The starting design was an antibody Fv modelled against a DUF465 domain-containing protein from Vibrio, with its heavy chain across two helices and its light chain around the turn between them.

Target: MSGLEQTNYSKLSNRLDEIHKEFEKNMTNPDVDIVAPLLSETLDIDKTLRERINQVEQLRKQLLENNNNET

Starting Fv: VH: QVQLVQSGAEVKKPGASVKVSCKASGYDFDAYMISWVRQAPGQGIEWMGWIFVYLGYTNYAQKVQGRVTMTTDRSTSTAYMDLRSLRSDDTAVYYCARTNLLVTKGKPPDGPFSVWGQGTTVTVSS VL: DVVMTQSPLSLPVTLGQPASISCRSSQSVLNSFGNYLLNWFQQRPGQSPRRLIYKASNRSSGVPDRFSGSGSGTDFTLKISRVEAEDVGFYYCMQDLHSPYTFGGGTKVEIK

The predicted pose of the binder on its target:
């Protein structure tokens, strides 16, 4: 994994931590205009991270498959 | 079709507990907040609390704090409301309702309680 | 708690005529984004509530355009421009800015 890719994961992970802290601040008196964007951003980040994991796993499977076929 | 389907009517004695289910279909269950309200016979509507499905955070009305637990089962897309230490004044129709928290491009966040369950009658009597 | 006061409590109306329901909040329901978190619900006899209006004036999808919401400050109004038979039932305002979320006491609309 490149240093740039690790930097992107770190930024997204840090952003999730910030959002979770914002949720904690707002859980006693939630405002839909505060909470909805926070939740939407959380779901987008989680989808992005999940898609990156799936892409890496798919590439790993392709590399393993190619090595087996080349023997 | 977006639907919230609740469990059937319950008759309980004072001191017992009741667990009402609310099964969601036709939408991404994780993208919503589920609220629970109740309506006593011939009375208005009282909010009990909500749960953020994705993160599991809850907020309960102070009047029922300590007696209520709201949970979800994401594998079955079902929300639950467990009310303990029942009293006769807990007799009501209990509703689940969803709040859409998704932000659509070019539209502001929606409002609360866009879809409601059919209601679950809970009767608490000696 | 924010008290939501509705008037009238009972509203007999003539078919085809306009109807108006008032809701007053004991505190501001204006959030920091400039939105009034004030909502209107209809409950027909024997049915679950359904949302008509959110954020004071936004009509929910599938709600007929004879329903409109307005208001500012602490005073809000639901209007039905021409009452139809299916509009019979209870109407509730509700605020979702301050916990606990609170509903008005309801207004019964009936055909006279």
């Amino acid at each position: 994994m490149s240093g740039l890719e690790q930097t992107n994961y770190s930024k997204l992970s840090n952003r999730l931590d910030e959002i979770h802290k914002e949720f904690e601040k707002n859980m006693t008196n939630p405002d839909v205009d505060i909470v909805a964007p926070l939740l939407s951003e959380t779901l987008d980040i989680d989808k992005t991270l999940r898609e990156r994991i799936n892409q890496v796993e798919q590439l790993r499977k392709q590399l393993l498959e190619n090595n087996n076929n080349e023997t | 079709q977006v639907q919230l389907v609740q469990s059937g009517a319950e008759v309980k004695k004072p001191g017992a507990s009741v667990k009402v289910s609310c099964k969601a279909s036709g939408y991404d269950f994780d993208a919503y907040m589920i609220s629970w309200v109740r309506q006593a016979p011939g009375q208005g509507i009282e909010w009990m609390g909500w749960i953020f499905v994705y993160l599991g955070y809850t907020n309960y009305a102070q009047k029922v704090q300590g007696r209520v637990t709201m949970t979800t089962d994401r594998s079955t897309s079902t929300a639950y409301m467990d009310l303990r230490s029942l009293r006769s004044d807990d007799t009501a129709v209990y509703y689940c309702a969803r709040t859409n928290l998704l932000v659509t491009k070019g539209k502001p966040p929606d409002g609360p309680f866009s879809v409601w369950g059919q209601g679950t009658t809970v009767t608490v009597s000696s | 708690d924010v008290v939501m006061t509705q008037s009238p409590l009972s509203l007999p109306v003539t078919l085809g005529q306009p109807a108006s329901i008032s809701c007053r909040s004991s505190q501001s329901v204006l959030n920091s984004f400039g939105n009034y978190l004030l909502n209107w619900f209809q409950q027909r006899p024997g049915q679950s509530p359904r949302r008509l209006i959110y954020k004071a004036s936004n009509r929910s999808s599938g709600v007929p355009d004879r329903f409109s919401g307005s208001g500012s400050g602490t005073d809000f109004t639901l209007k039905i421009s021409r009452v139809e038979a299916e509009d019979v039932g209870f109407y509730y305002c509700m605020q979702d800015l301050h916990s606990p979320y609170t509903f008005g006491g309801g207004t019964k609309v009936e055909i006279k």

All structures and binding changes here were computed, and none was checked by experiment. Numbering runs sequentially along each chain.

Heavy-chain CDR-H2 and CDR-H3 covered a hydrophobic surface including target Phe23, Met27, Ala36 and Leu39. The light chain faced a more polar stretch around target Asn29, Asp31 and Asp33. Each design was compared with the reference, meaning the best so far.

The first design combined light-chain F33Y and N35D. Phe33 had rested against target Asp33 and Ile34, while Asn35 hydrogen-bonded to that aspartate. In the model, the pair appeared to worsen binding. No reliable pose emerged; repulsion between aspartates was plausible, but neither mutation was tested alone.

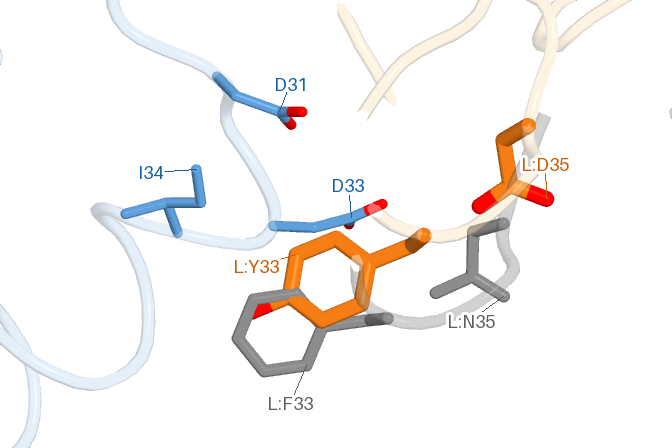
Light-chain F33Y and N35D near target Asp31, Asp33 and Ile34, with old side chains gray, new ones orange and target residues blue. Throughout, dashed lines are the polar contacts of just the one model drawn; only those that persist from model to model count as bonds in the text.

Heavy-chain L101R replaced a leucine touching target Ala36 and Leu39. With it installed, the Fv was predicted to be a far inferior binder. Its placement was uncertain, but burying a charge in that nonpolar patch was probably costly.

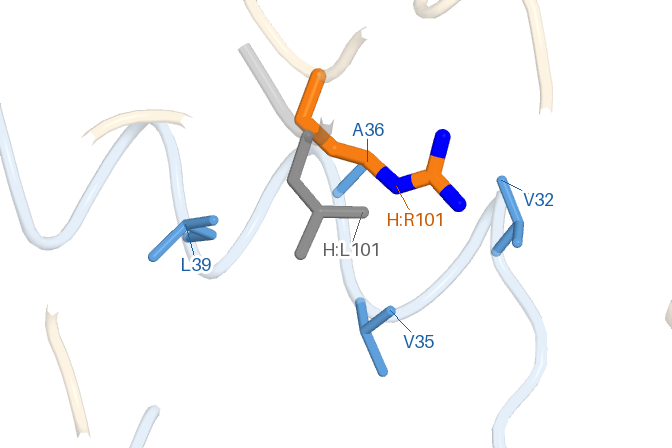
Heavy-chain L101R beside target Val32, Val35, Ala36 and Leu39.

Light-chain L37N changed a leucine lying against target Val32. The variant's predicted affinity was maintained, so the reference stayed. Asparagine hydrogen-bonded to target Asp31 and several heavy-chain contacts shifted, suggesting a roughly even trade.

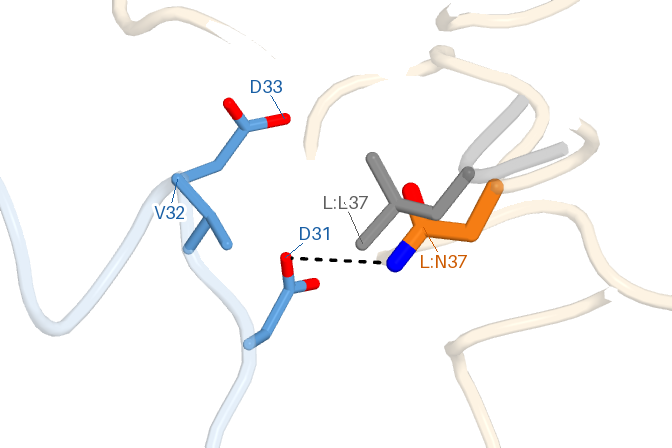
Light-chain L37N near target Asp31, Val32 and Asp33.

Heavy-chain Y57H shrank a ring contacting target Phe23 and Met27. Computed affinity held, and the mutation was not kept. Histidine still reached Met27, which perhaps mattered more here than Phe23.

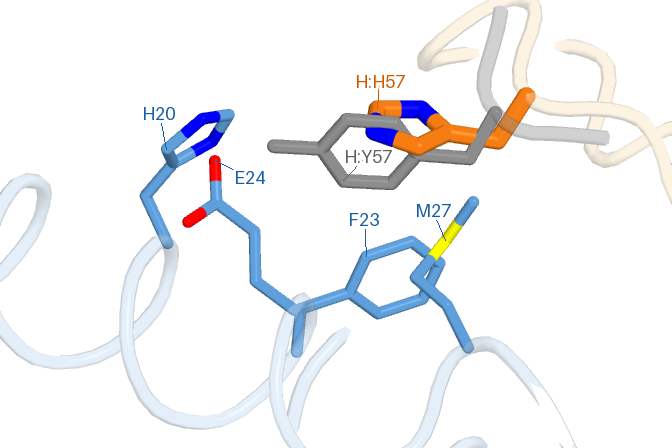
Heavy-chain Y57H with target His20, Phe23, Glu24 and Met27.

Heavy-chain F52R came with light-chain D96E. Phe52 had nestled among target Phe23, Met27 and Val35, whereas Asp96 only grazed target Pro30 and Val32. The model indicated far worse binding and gave no dependable pose. Arginine in a hydrophobic cluster was the likelier culprit, though it was never isolated.

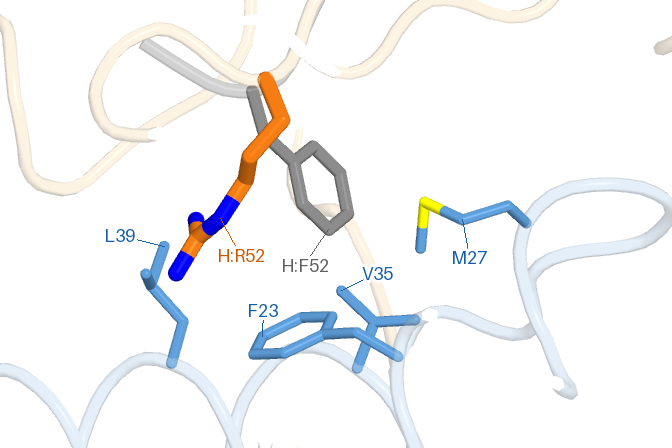
Heavy-chain F52R overlaid on the earlier pose, with target Phe23, Met27, Val35 and Leu39.

Heavy-chain L55E and Y57P replaced a leucine on target His20 and Phe23 and a tyrosine on target Phe23 and Met27. Together they gave an inferior predicted binder that could not be placed confidently. Glutamate may have suited the aromatic surface poorly, or proline may have distorted CDR-H2.

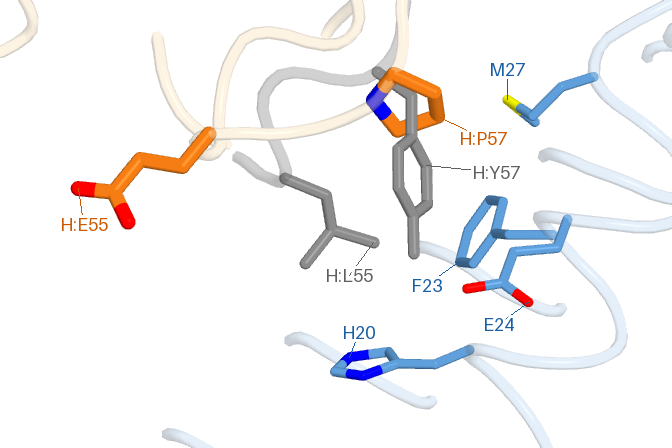
Heavy-chain L55E and Y57P overlaid on the earlier pose, with target His20, Phe23, Glu24 and Met27.

Light-chain D96T altered the aspartate skimming target Pro30 and Val32. Modelled affinity was maintained, leaving the reference unchanged. Threonine merely brushed Pro30, consistent with a peripheral position.

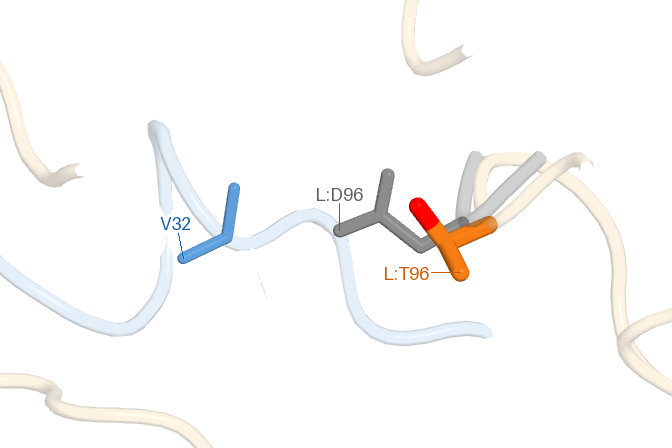
Light-chain D96T near target Val32.

Heavy-chain Y54F removed the hydroxyl from a tyrosine that lay along target Leu39, Thr42, Leu43 and Asp46 and hydrogen-bonded to Asp46. Predicted affinity held, and the reference kept tyrosine. Phenylalanine preserved the packing, so the hydrogen bond seemed dispensable.

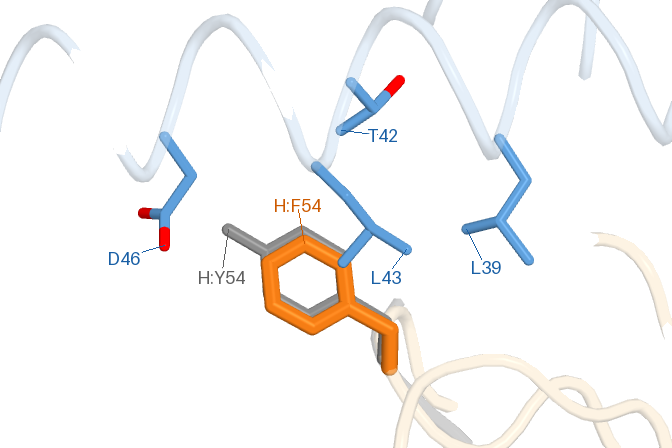
Heavy-chain Y54F against target Leu39, Thr42, Leu43 and Asp46.

Heavy-chain L55Y exchanged the leucine on target His20 and Phe23. In the model, it appeared to improve binding, and this design became the reference. Tyrosine touched the same residues, probably matching their rings better with its flat face. Nearby heavy-chain Tyr57 lost contact with Phe23.

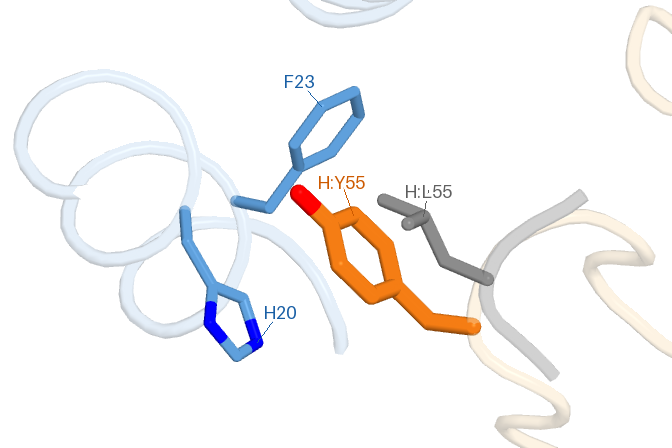
Heavy-chain L55Y beside target His20 and Phe23.

Heavy-chain D28N neutralized a CDR-H1 residue with no lasting target contact. With it installed, the Fv was predicted to be an equivalent binder, and it was not adopted. Asparagine found no steady partner either, which likely explained the indifference.

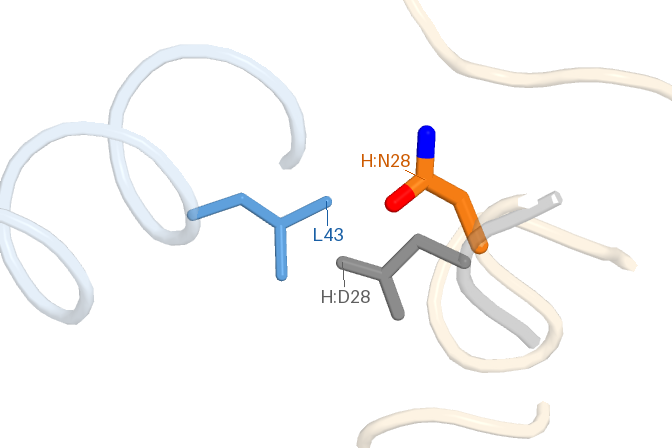
Heavy-chain D28N with target Leu43.

Heavy-chain A31P replaced an alanine just within reach of target Leu39 and Leu43. The variant's computed affinity decreased. Proline made no stable contact, heavy-chain Leu101 lost a backbone hydrogen bond to target Ser40, and heavy-chain Pro109 left target Pro37. The rigid ring may have disturbed CDR-H3 indirectly.

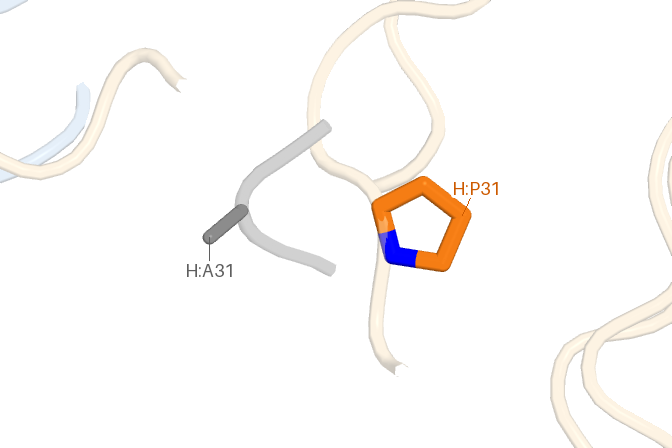
Heavy-chain A31P, with the old binder overlaid on the new pose and no target residue close enough to draw.

Heavy-chain Y57R and L101M came together. In this reference, Tyr57 hydrogen-bonded to target His20 and touched Met27, while Leu101 met target Ala36, Leu39 and Ser40. Predicted affinity fell. Yet arginine formed a salt bridge with target Glu24, and methionine additionally reached target Val32 and Val35. Losing the His20 and Ser40 hydrogen bonds may have outweighed those gains, but the contacts gave no clear answer.

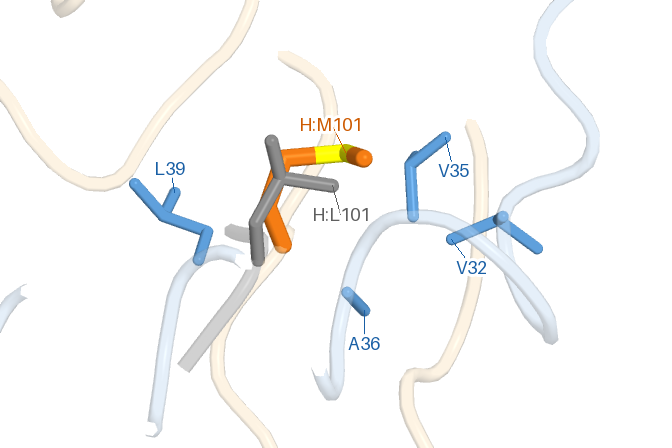
Heavy-chain L101M among target Val32, Val35, Ala36 and Leu39.

Heavy-chain L101V shortened that same leucine on target Ala36 and Leu39. The modelled Fv appeared worse at binding. Valine kept both contacts, but the backbone bond to target Ser40 disappeared, as did heavy-chain Pro109's contact with target Pro37. The methionine design had shared both losses, suggesting that leucine's shape helped seat the loop.

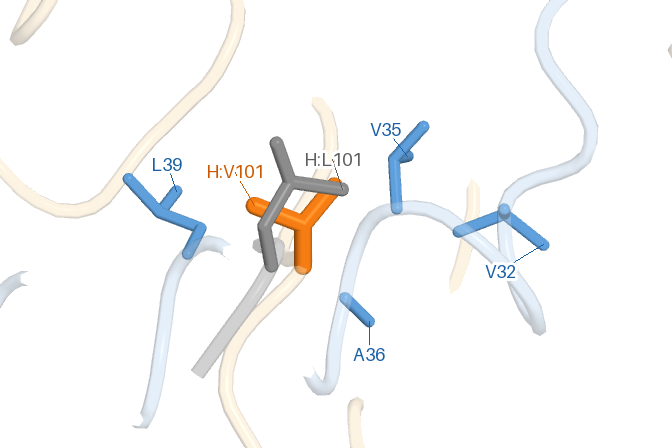
Heavy-chain L101V among target Val32, Val35, Ala36 and Leu39.

Heavy-chain Y54A removed the ring spanning target Leu39, Thr42 and Leu43, along with its bond to Asp46. The result was an inferior predicted binder with no trustworthy pose. Since phenylalanine had been tolerated, the ring's packing was probably what counted.

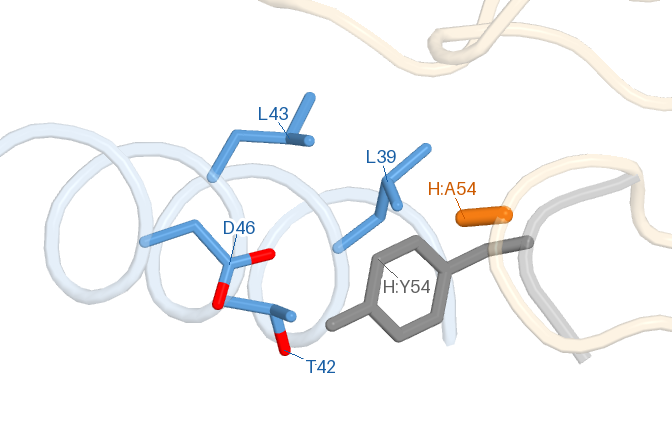
Heavy-chain Y54A with target Leu39, Thr42, Leu43 and Asp46.

Heavy-chain N59I was paired with light-chain K55S. Asn59 had lightly touched target Thr28, and Lys55 had formed a salt bridge with target Asp33. Predicted affinity decreased sharply, and no convincing pose remained. Leaving Asp33 without its countercharge was a plausible cause, although isoleucine could also have contributed.

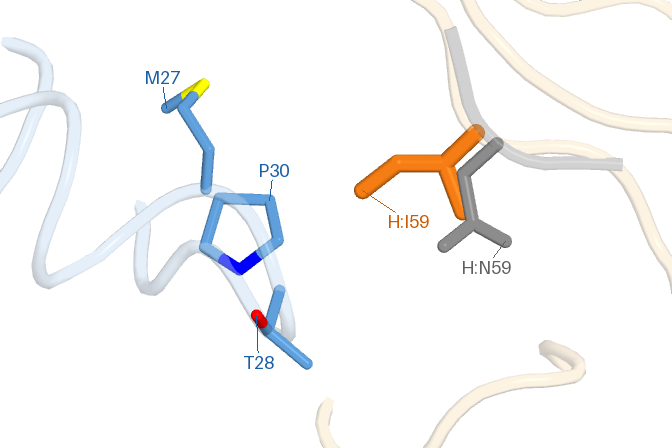
Heavy-chain N59I overlaid on the earlier pose, with target Met27, Thr28 and Pro30.

Heavy-chain Y54R and Y57N replaced two tyrosines, one over target Leu39, Thr42 and Leu43, the other at target His20 and Met27. As a result, computed affinity dropped steeply. The new contacts were unresolved, but stripping aromatic cover from both helices probably cost more than arginine could recover from target Asp46.

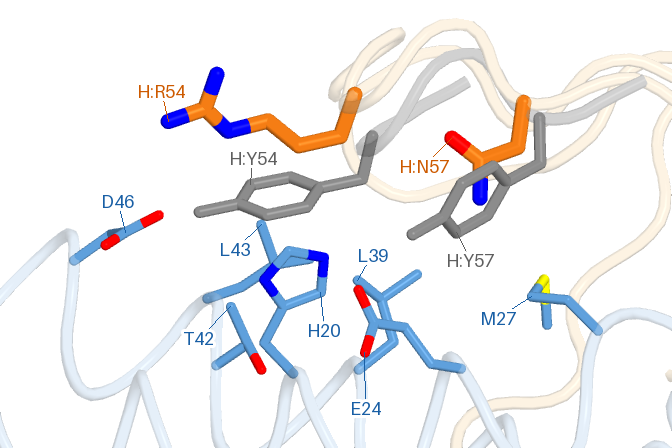
Heavy-chain Y54R and Y57N overlaid on the earlier pose, with target residues including His20, Met27, Leu39 and Asp46.

Heavy-chain L102Y enlarged a residue that had scarcely reached target Ser40 and Leu43. In the model, binding appeared better, and the mutation joined L55Y in the reference. Tyrosine packed against both residues and target Asp44, also hydrogen-bonding to the latter. Its extra length likely let it use helix surface that leucine had left open.

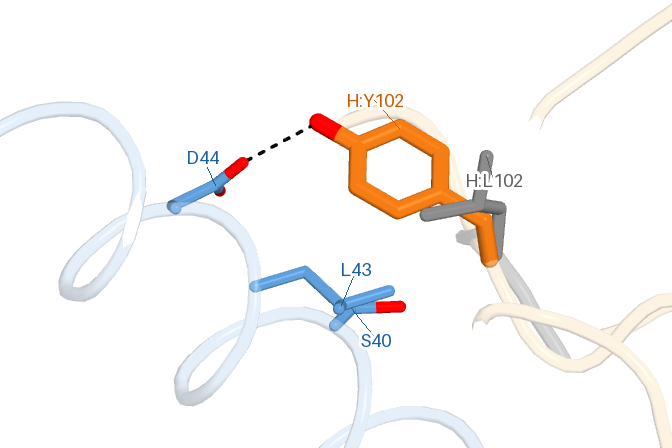
Heavy-chain L102Y beside target Ser40, Leu43 and Asp44.

Heavy-chain Y32Q accompanied light-chain Y101R. Tyr32 had made no persistent contact, and Tyr101 only grazed target Pro30. With both installed, the Fv was predicted to be a superior binder and became the reference. Gln32 stayed unengaged, while Arg101 hydrogen-bonded to target Asn29 and the Pro30 backbone. Heavy-chain Asn59 gained a bond to the target Thr28 backbone, though heavy-chain Leu101 lost its bond to target Ser40. A better grip on the target's loop was the likely reason, but neither mutation could be credited separately.

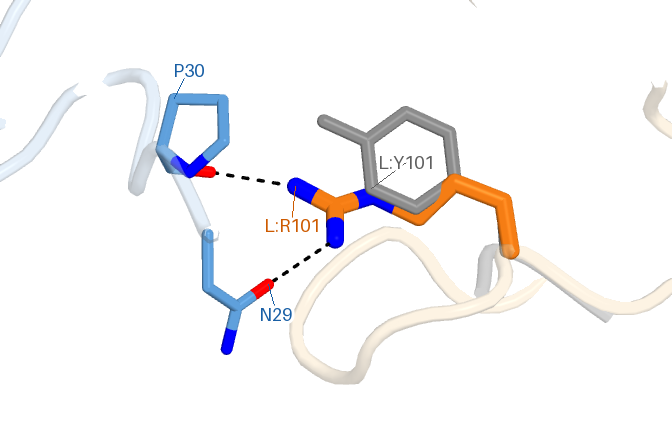
Light-chain Y101R near target Asn29 and Pro30.

The best design overall carried heavy-chain Y32Q, L55Y and L102Y plus light-chain Y101R. It was predicted to bind far better than the start, with moderate confidence in the modelled interface.

Final Fv: VH: QVQLVQSGAEVKKPGASVKVSCKASGYDFDAQMISWVRQAPGQGIEWMGWIFVYYGYTNYAQKVQGRVTMTTDRSTSTAYMDLRSLRSDDTAVYYCARTNLYVTKGKPPDGPFSVWGQGTTVTVSS VL: DVVMTQSPLSLPVTLGQPASISCRSSQSVLNSFGNYLLNWFQQRPGQSPRRLIYKASNRSSGVPDRFSGSGSGTDFTLKISRVEAEDVGFYYCMQDLHSPRTFGGGTKVEIK

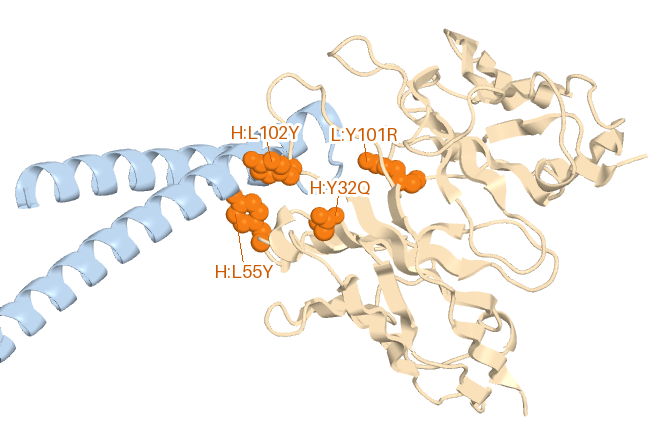
The final complex, with the target pale blue, the binder pale orange and side chains changed from the start as orange spheres.

For this target, the predictions favored aromatic side chains along the helices: heavy-chain Phe52, Tyr55 and Tyr57 over target His20, Phe23 and Met27, tyrosine or phenylalanine at heavy-chain 54 over target Leu39 and Leu43, and heavy-chain Tyr102 reaching target Asp44. Histidine was tolerated at heavy-chain 57, while leucine fared best at heavy-chain 101.

Around the target's loop, they favored polar partners, with light-chain Asn31, Asn35 and Lys55 at target Asp33 and, as part of a paired change, light-chain Arg101 at target Asn29 and Pro30. They disfavored designs that put charges on the hydrophobic surface, introduced proline at heavy-chain 31 or 57, removed the ring at heavy-chain 54, or made the surroundings of target Asp33 more negative, although several of those warnings rested on double mutations.